# A minibinder against an RNase H type-1 domain-containing protein

The target, from Botryosphaeriaceae: MDNDASIEFAQAAQPASVMTVYADGSYNEGKPGEARKLGWAAVWKDLVAPMPEHWAHDEGSVVVEGARSGRTHHSLIREAELRGLKTGLNNVLMWRPDAVDTVFVLTDSFAALTLVKSWVEGAAAGPDEPILVQMKYLAGRLHEQGVAVTLRWLKSRSRVDGHDVADVWARMASGAGPEMSHDYYARHYEVRLLVQQQANWEKKKNEALDGKFPANWIFLSFSQ

The starting 93-residue binder: MNSVFLNYFDALAEILVASGFSPEEIEAYLDYFWEKVMKPARNMKELVELAQSVIKEIIDEVADRESERTGRNREELKEEKLELRDEVLAEYR

Here is the predicted structure of the unmutated complex.
């Protein structure tokens, strides 16, 4: 996958029929005595009530206990990235405007994309099978609605606004701190300020969930 | 949309995979859950109530089918699947 092509794609203006979602995952090892956590997020521009500096989001976290406690660092990071992708697909199904017929879900995890691609081609799923079957269901439901879905790679730390926002939400979900490089820290801090304004929009998400769940179903297709 | 539906959906997927069903059967149960929970819910309270009720309904059927397939005790299987549900849900913090 061409790194420059991924950045150019992410920065290009998109037609109104396209919805772009940025997904990210985070693994927080915690301090000694604290529970380790996975965090993940998906973010997108709210096409119903757009504000230039505002991003719609969803996120989640799990503690690393039980069956997860014996898994490797890389396996845990990959799980968090997959959960970000799944969260993106679910929110596309829930919130996609009727005019959108094309969806891109962007991730910086080549490992997650490789796992999904291999599994679709017949490889054994391993411990992430429950996540993969859910992703398949969501993509199949989107396909039935005539929507093309592409999972697409984007290089991490590429200064793409959506990716930076997803990274902040994923880190906050896992309880991890900001990135320590001076330049990335400054941008991360600006994004955190934008994210704090998101609390004023929690009511909007809850009201939309209470109001309607239009049945929209879409197709999963892979790209590199 | 936040997480409660997705937590139950995830718990259901974990149970189905652990119970050894075919991909087609798994998709059918996930679709049943979506159709009976997400589609009819009008607010978060209803969504939670439906998710709790429907996942129990599916667990009962899944345990019965696994009991018939394997010869294992039906009530033990139901309890195992309820415990797995609770374990998955408890990890979301």
């Amino acid at each position: 996958m061409d790194n420059d092509a991924s950045i150019e794609f992410a920065q290009a203006a998109q037609p109104a029929s396209v919805m772009t979602v940025y997904a990210d995952g985070s693994y927080n090892e915690g301090k000694p005595g604290e529970a380790r956590k996975l965090g993940w997020a998906a973010v997108w521009k709210d096409l119903v009530a757009p504000m230039p500096e505002h991003w719609a989001h969803d996120e989640g976290s799990v503690v690393v206990e039980g069956a997860r406690s014996g898994r490797t660092h890389h396996s845990l990071i990959r799980e968090a990235e997959l959960r970000g992708l799944k969260t993106g697909l679910n929110n596309v199904l829930m919130w996609r405007p009727d005019a959108v017929d094309t969806v891109f879900v962007l991730t910086d995890s080549f490992a997650a994309l490789t796992l999904v691609k291999s599994w679709v081609e017949g490889a054994a799923a391993g411990p992430d099978e429950p996540i993969l079957v859910q992703m398949k269901y969501l993509a199949g439901r989107l396909h039935e609605q005539g929507v093309a879905v592409t999972l697409r790679w984007l290089k991490s730390r590429s200064r793409v606004d959506g990716h930076d926002v997803a990274d902040v939400w994923a880190r906050m979900a896992s309880g991890a701190g900001p990135e320590m490089s001076h330049d990335y820290y400054a941008r991360h801090y600006e994004v955190r300020l934008l994210v704090q304004q998101q609390a004023n929009w929690e009511k909007k998400k809850n009201e939309a969930l209470d109001g309607k769940f239009p049945a929209n179903w879409i197709f999963l297709s892979f790209s590199q | 949309m936040n997480s409660v539906f997705l937590n139950y959906f995830d718990a259901l997927a974990e149970i189905l995979v652990a119970s050894g069903f075919s991909p087609e059967e798994i998709e059918a149960y996930l679709d049943y859950f979506w159709e009976k929970v997400m589609k009819p819910a009008r607010n978060m309270k209803e969504l939670v109530e439906l998710a709790q009720s429907v996942i129990k309904e599916i667990i009962d059927e899944v345990a019965d089918r696994e009991s018939e397939r394997t010869g294992r005790n039906r009530e033990e299987l139901k309890e195992e699947k309820l415990e797995l549900r609770d374990e998955v849900l408890a990890e979301y913090r």

The binder's first two helices lay against a helical face of the target, where Pro130, Val133 and Tyr137 offered nonpolar surface among the basic Arg83, Lys86, Lys136 and Arg141. Its C-terminus reached the target's strand residues Trp40, Val62 and Val63. All structures and binding effects here were computed, and none was measured.

Each step made one or more swaps in the incumbent, the best design up to that point.

## Step 1: Met1Phe + Glu14Leu

Met1Phe + Glu14Leu was predicted to reduce binding sharply. The binder's Met1 had made no steady contact, while Glu14 had rested on target Pro130. The variant could not be placed reliably, so neither swap could be singled out.

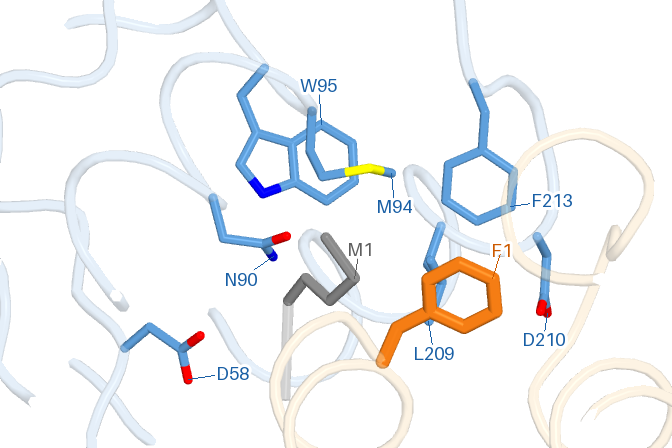
Met1Phe overlaid on the earlier pose near target Asp58, Met94 and Trp95, with the old side chain gray, the new one orange and target residues blue. Throughout, dashed lines are the polar contacts of just the one model drawn; only those that persist from model to model count as bonds in the text.

## Step 2: Asp10Leu

The computed call for Asp10Leu was a large loss. In the binder's first helix, Asp10 had formed salt bridges with target Arg83 and Lys86 and a hydrogen bond with Gln134. Leucine can supply neither interaction, which probably explains why no dependable pose emerged.

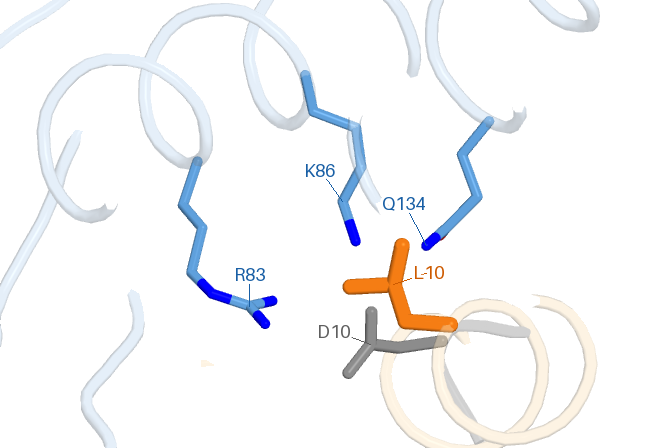
Asp10Leu overlaid on the earlier pose, with target Arg83, Lys86 and Gln134.

## Step 3: Asp10Glu

Asp10Glu left the modelled hold far looser, again without a trustworthy pose. Glutamate kept the charge but added a methylene group, suggesting that target Arg83, Lys86 and Gln134 needed a carboxylate at aspartate's shorter reach.

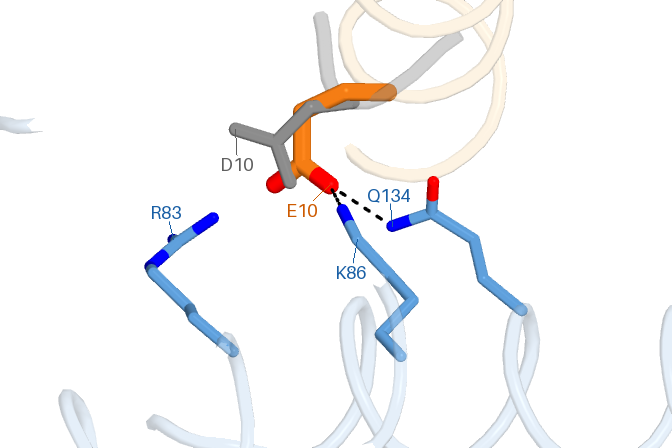
Asp10Glu with target Arg83, Lys86 and Gln134.

## Step 4: Glu27Leu

After Glu27Leu, the binder showed a gain in predicted affinity. This second-helix position gave up a salt bridge with target Lys136 and instead packed against that lysine and Tyr137. Covering the lysine's hydrocarbon stem and the aromatic ring was plausibly worth more than an ion pair competing with water. The variant became the incumbent.

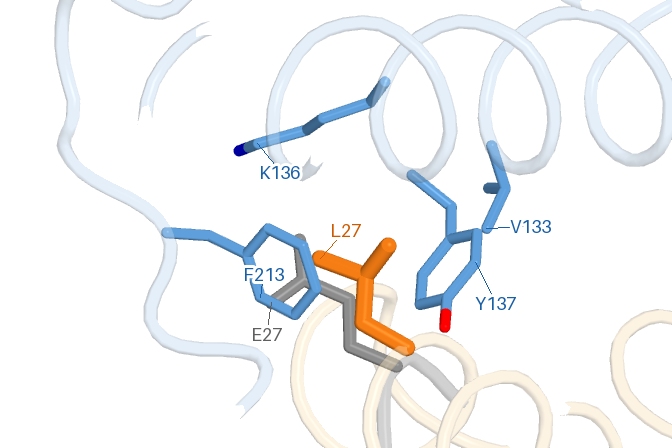
Glu27Leu with target Val133, Lys136, Tyr137 and Phe213, the old binder overlaid on the new pose.

## Step 5: Ala13Gln

Ala13Gln reduced predicted binding. Alanine had nestled against target Pro130 and Gln134; glutamine kept those contacts and added hydrogen bonds to Gln134 and the Pro130 backbone. However, the binder shifted: its N-terminus gained bonds to target Asp58, while its Glu14 and Val17 left Pro130, and Val17 also left Glu129. The longer side chain seemed to pry apart a close fit.

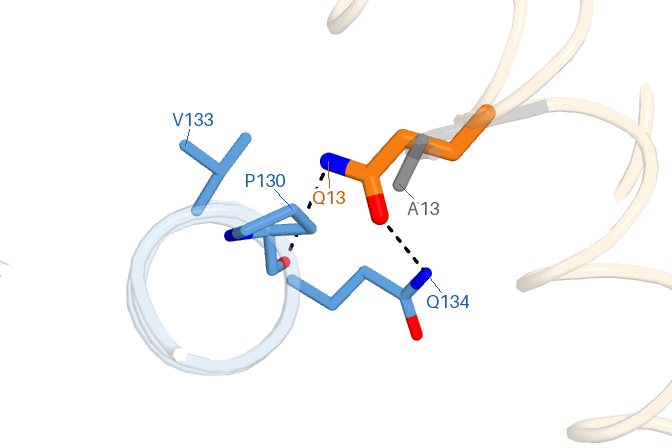
Ala13Gln with target Pro130, Val133 and Gln134.

## Step 6: Ser3Trp + Tyr92Gln

The predicted verdict on Ser3Trp + Tyr92Gln was a loss. Binder position 3 made no steady contact in either form. Tyr92 had lain against target Trp40 and Val62 and hydrogen-bonded to Arg83, whereas glutamine only grazed the site. The pose moved, and binder Glu91 lost its packing on target Val63. Removing the ring was the likelier cause, though it was not tested alone.

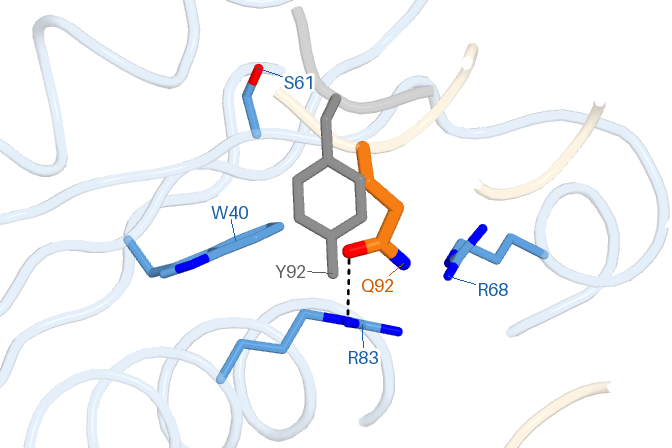
Tyr92Gln with target Trp40, Ser61, Arg68 and Arg83, the old binder overlaid on the new pose.

## Step 7: Phe9Ser + Pro23Leu + Ile26Phe + Lys39Tyr

Phe9Ser + Pro23Leu + Ile26Phe + Lys39Tyr greatly loosened the computed hold. Ser9 traded phenylalanine's packing on target Gln134 and Tyr137 for a hydrogen bond to Gln134. Leu23 reached target Val133, Phe26 spread beyond Val133 to Pro130 and Gln134, and position 39 remained without a steady partner. The binder shifted, and its Ala13 lost contact with target Pro130 and Gln134, perhaps displaced by the added bulk.

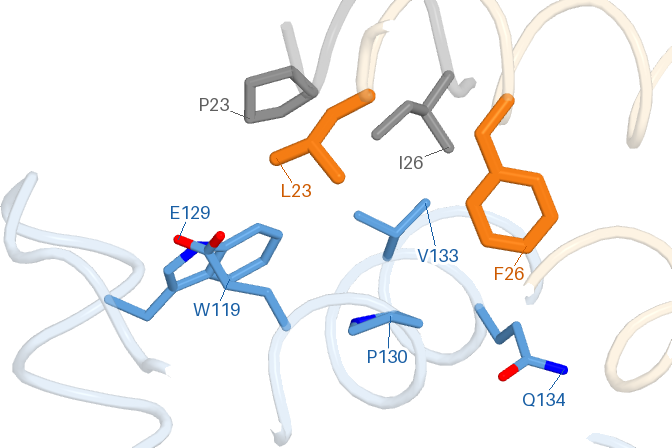
Ile26Phe and Pro23Leu with target Trp119, Glu129, Pro130, Val133 and Gln134.

## Step 8: Ala13Thr + Ala41Arg

With Ala13Thr + Ala41Arg, predicted affinity fell steeply, and the pose became uncertain. Branched threonine may have crowded target Pro130 and Gln134, consistent with step 5. The swap at binder Ala41, a loop residue with no steady contact, could also have contributed.

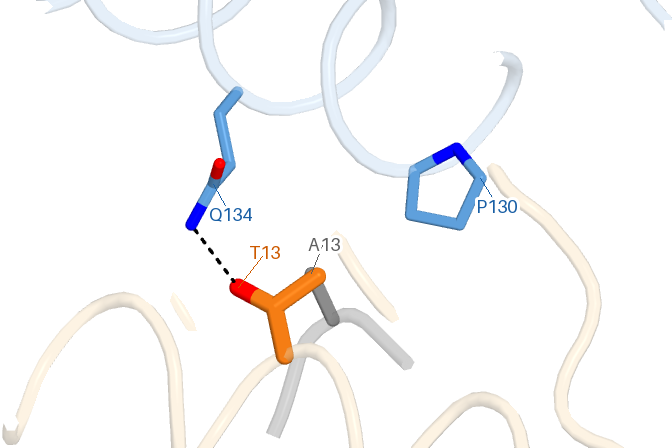
Ala13Thr with target Pro130 and Gln134.

## Step 9: Asp10Ile + Glu14Arg + Met38Phe + Ala41Phe

Asp10Ile + Glu14Arg + Met38Phe + Ala41Phe was predicted to weaken binding severely, and gave no reliable placement. Isoleucine removed the carboxylate facing target Arg83 and Lys86, which alone might have sufficed. Arg14 reversed the charge beside target Pro130, while binder Met38 and Ala41 had lacked steady partners in the incumbent.

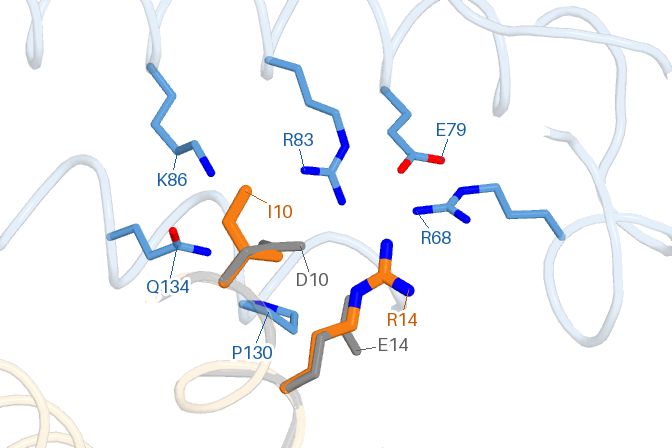
Asp10Ile and Glu14Arg overlaid on the earlier pose, with target Arg83, Lys86, Pro130 and Gln134.

## Step 10: Asp10Ile + Asp31Tyr

The modelled result for Asp10Ile + Asp31Tyr was a heavy loss. Binder Asp31 had packed against and hydrogen-bonded to target Tyr137, and paired with Arg141. Both interface helices thus lost an acid facing a basic partner, a likely reason that no convincing pose was found.

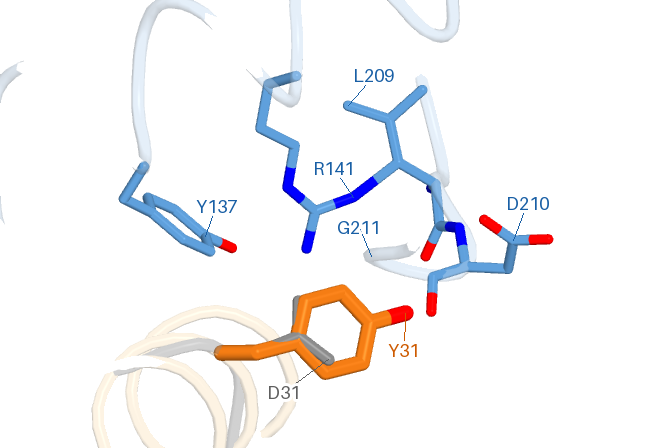
Asp31Tyr overlaid on the earlier pose, with target Tyr137, Arg141 and Asp210.

## Step 11: Asn2His + Asp10Tyr

Asn2His + Asp10Tyr left the predicted grip much weaker and the pose unresolved. Binder Asn2 had only brushed target Asp58, so suspicion fell on Tyr10, which was bulky and unable to form salt bridges with target Arg83 and Lys86.

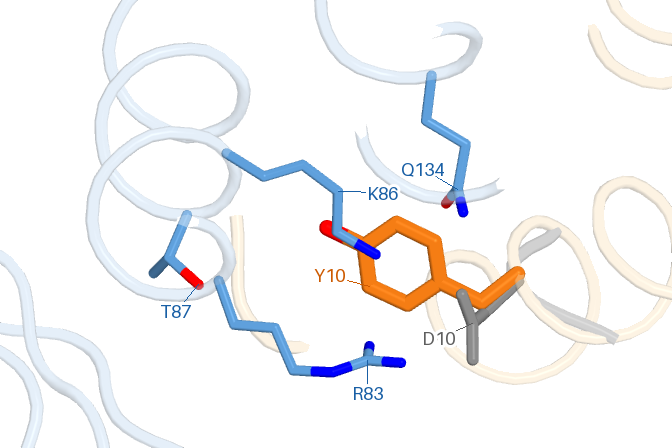
Asp10Tyr overlaid on the earlier pose, with target Arg83, Lys86, Thr87 and Gln134.

## Step 12: Val17Gly + Asp31Glu + Trp34Arg + Glu35Lys

After Val17Gly + Asp31Glu + Trp34Arg + Glu35Lys, computed affinity dropped far below the incumbent's, with no credible pose. Glycine removed the side chain that had covered target Glu129 and Pro130. Trp34 had packed on target Leu93, Tyr137, Leu138 and Arg141, and both Asp31 and Glu35 had paired with that arginine. Positive charge at binder positions 34 and 35 may have repelled it, but the effects could not be separated.

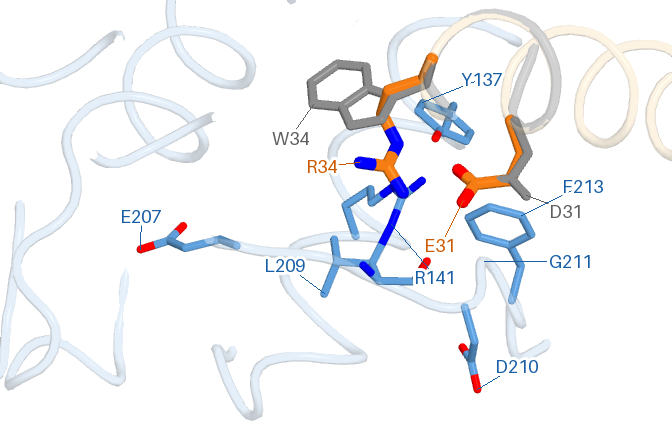
Trp34Arg and Asp31Glu overlaid on the earlier pose, with target Tyr137, Arg141 and Asp210.

## Step 13: Asp31Glu

Asp31Glu by itself sharply reduced predicted binding. Glutamate still touched target Tyr137, but lost the hydrogen bond to it and the salt bridge to Arg141. The pose shifted, and binder Asn2 gained a hydrogen bond to target Asn91. As at position 10, length appeared to matter even when charge was preserved.

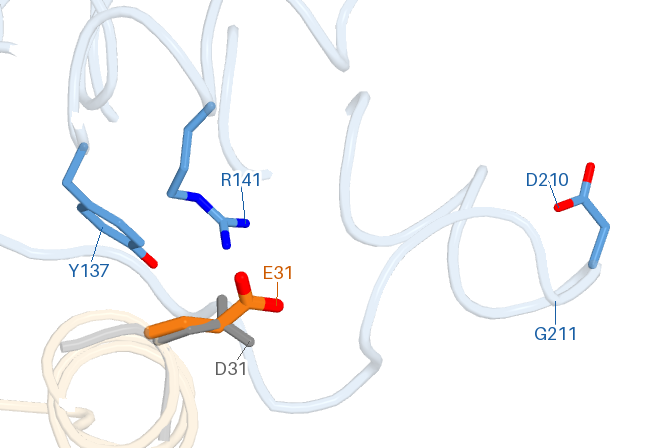
Asp31Glu with target Tyr137, Arg141 and Asp210.

## Step 14: Trp34Tyr + Glu91Leu

The computed call for Trp34Tyr + Glu91Leu was a gain. Tyr34 kept tryptophan's contacts with target Leu93, Tyr137 and Arg141 but released Leu138, which binder Phe9 picked up as the pose adjusted. Leu91 surrendered a salt bridge with target Arg68, kept the backbone hydrogen bond to Val63, and packed on Val62 as well as Val63. Either the smaller ring or the nonpolar match to the valines may have helped. Both swaps were carried forward.

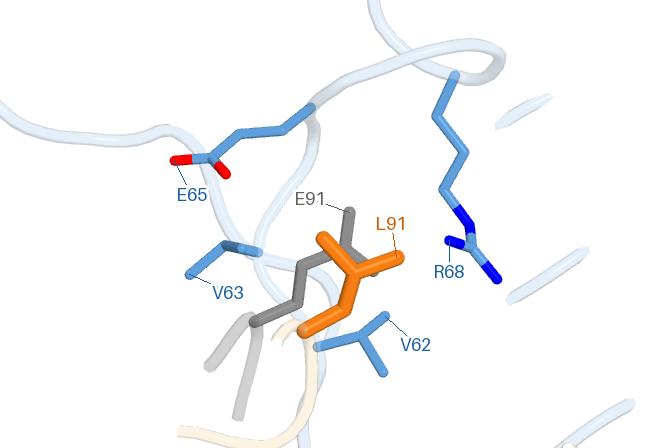
Glu91Leu with target Val62, Val63, Glu65 and Arg68.

## Step 15: Ile15Ala + Gln52Asn

Ile15Ala + Gln52Asn loosened the modelled hold. Neither binder position had a steady target contact before or after, yet the pose moved and binder Arg93 lost its backbone hydrogen bonds to target Lys37 and Ser61. Local contacts did not explain this; an effect on the binder's own fold was possible.

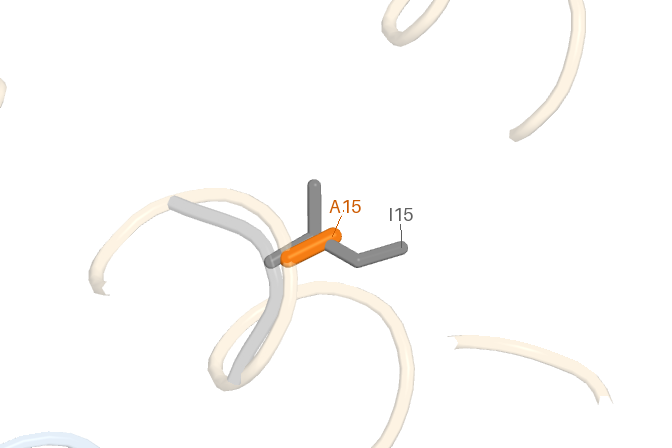
Ile15Ala, the old binder overlaid on the new pose, with no target residue near enough to draw.

## Step 16: Asn2Gly + Phe9Met + Glu35Lys + Lys39Leu

Asn2Gly + Phe9Met + Glu35Lys + Lys39Leu raised predicted affinity. Gly2 gave up hydrogen bonds to target Asp58 and Asn91, and Met9 kept Gln134 and Leu138 but left Tyr137. Lys35 exchanged a salt bridge with target Arg141 for a like-charge encounter, while bonding to the Leu209 backbone. Leu39 removed a positive charge near that arginine and packed on target Trp201.

Elsewhere, binder Pro23 reached target Trp119 and Leu27 added Val133 and Phe213, although Leu91 left Val62. Broader nonpolar contact may have outweighed the lost polar bonds, but no swap could be credited alone. All four were kept.

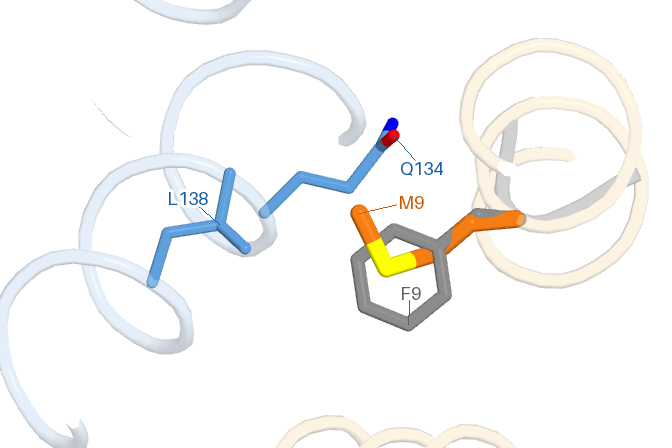
Phe9Met with target Gln134 and Leu138, the old binder overlaid on the new pose.

## The resulting design

The best design overall came from step 16: MGSVFLNYMDALAEILVASGFSPEEILAYLDYFYKKVMLPARNMKELVELAQSVIKEIIDEVADRESERTGRNREELKEEKLELRDEVLALYR

It carried Asn2Gly + Phe9Met + Glu27Leu + Trp34Tyr + Glu35Lys + Lys39Leu + Glu91Leu. Its interface was modelled with confidence, and its predicted binding was far better than that of the starting design.

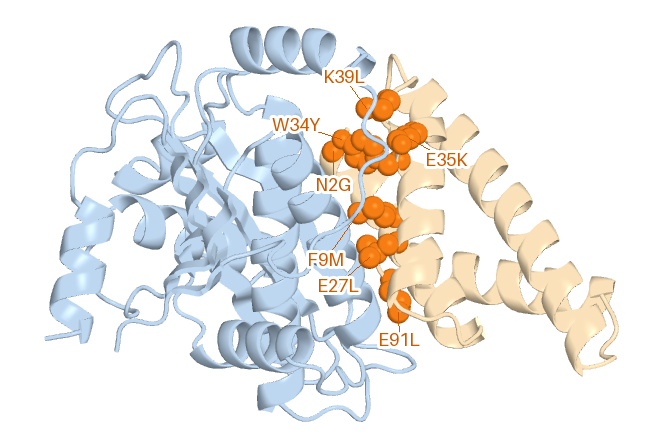
The final complex, with the target pale blue, the binder pale orange and side chains that differ from the start as orange spheres.

## What this target wants from a binder

The predictions favored aspartate at binder position 10, facing target Arg83, Lys86 and Gln134, and at position 31, facing Tyr137 and Arg141. Around these anchors they favored close nonpolar packing: a small alanine at 13 against target Pro130, and leucine at 27 across Lys136 and Tyr137.

With less certainty, because the swaps came in groups, they supported an aromatic ring at binder position 34 by target Leu93 and Tyr137, tyrosine at 92 by Trp40, and nonpolar side chains at 9, 39 and 91 against Leu138, Trp201 and Val63, respectively.

The predictions argued against replacing either anchoring aspartate, even with glutamate, enlarging binder position 13, or assuming that residues outside the interface could be trimmed freely. New hydrogen bonds brought no predicted advantage when they came at the cost of the fit around target Pro130.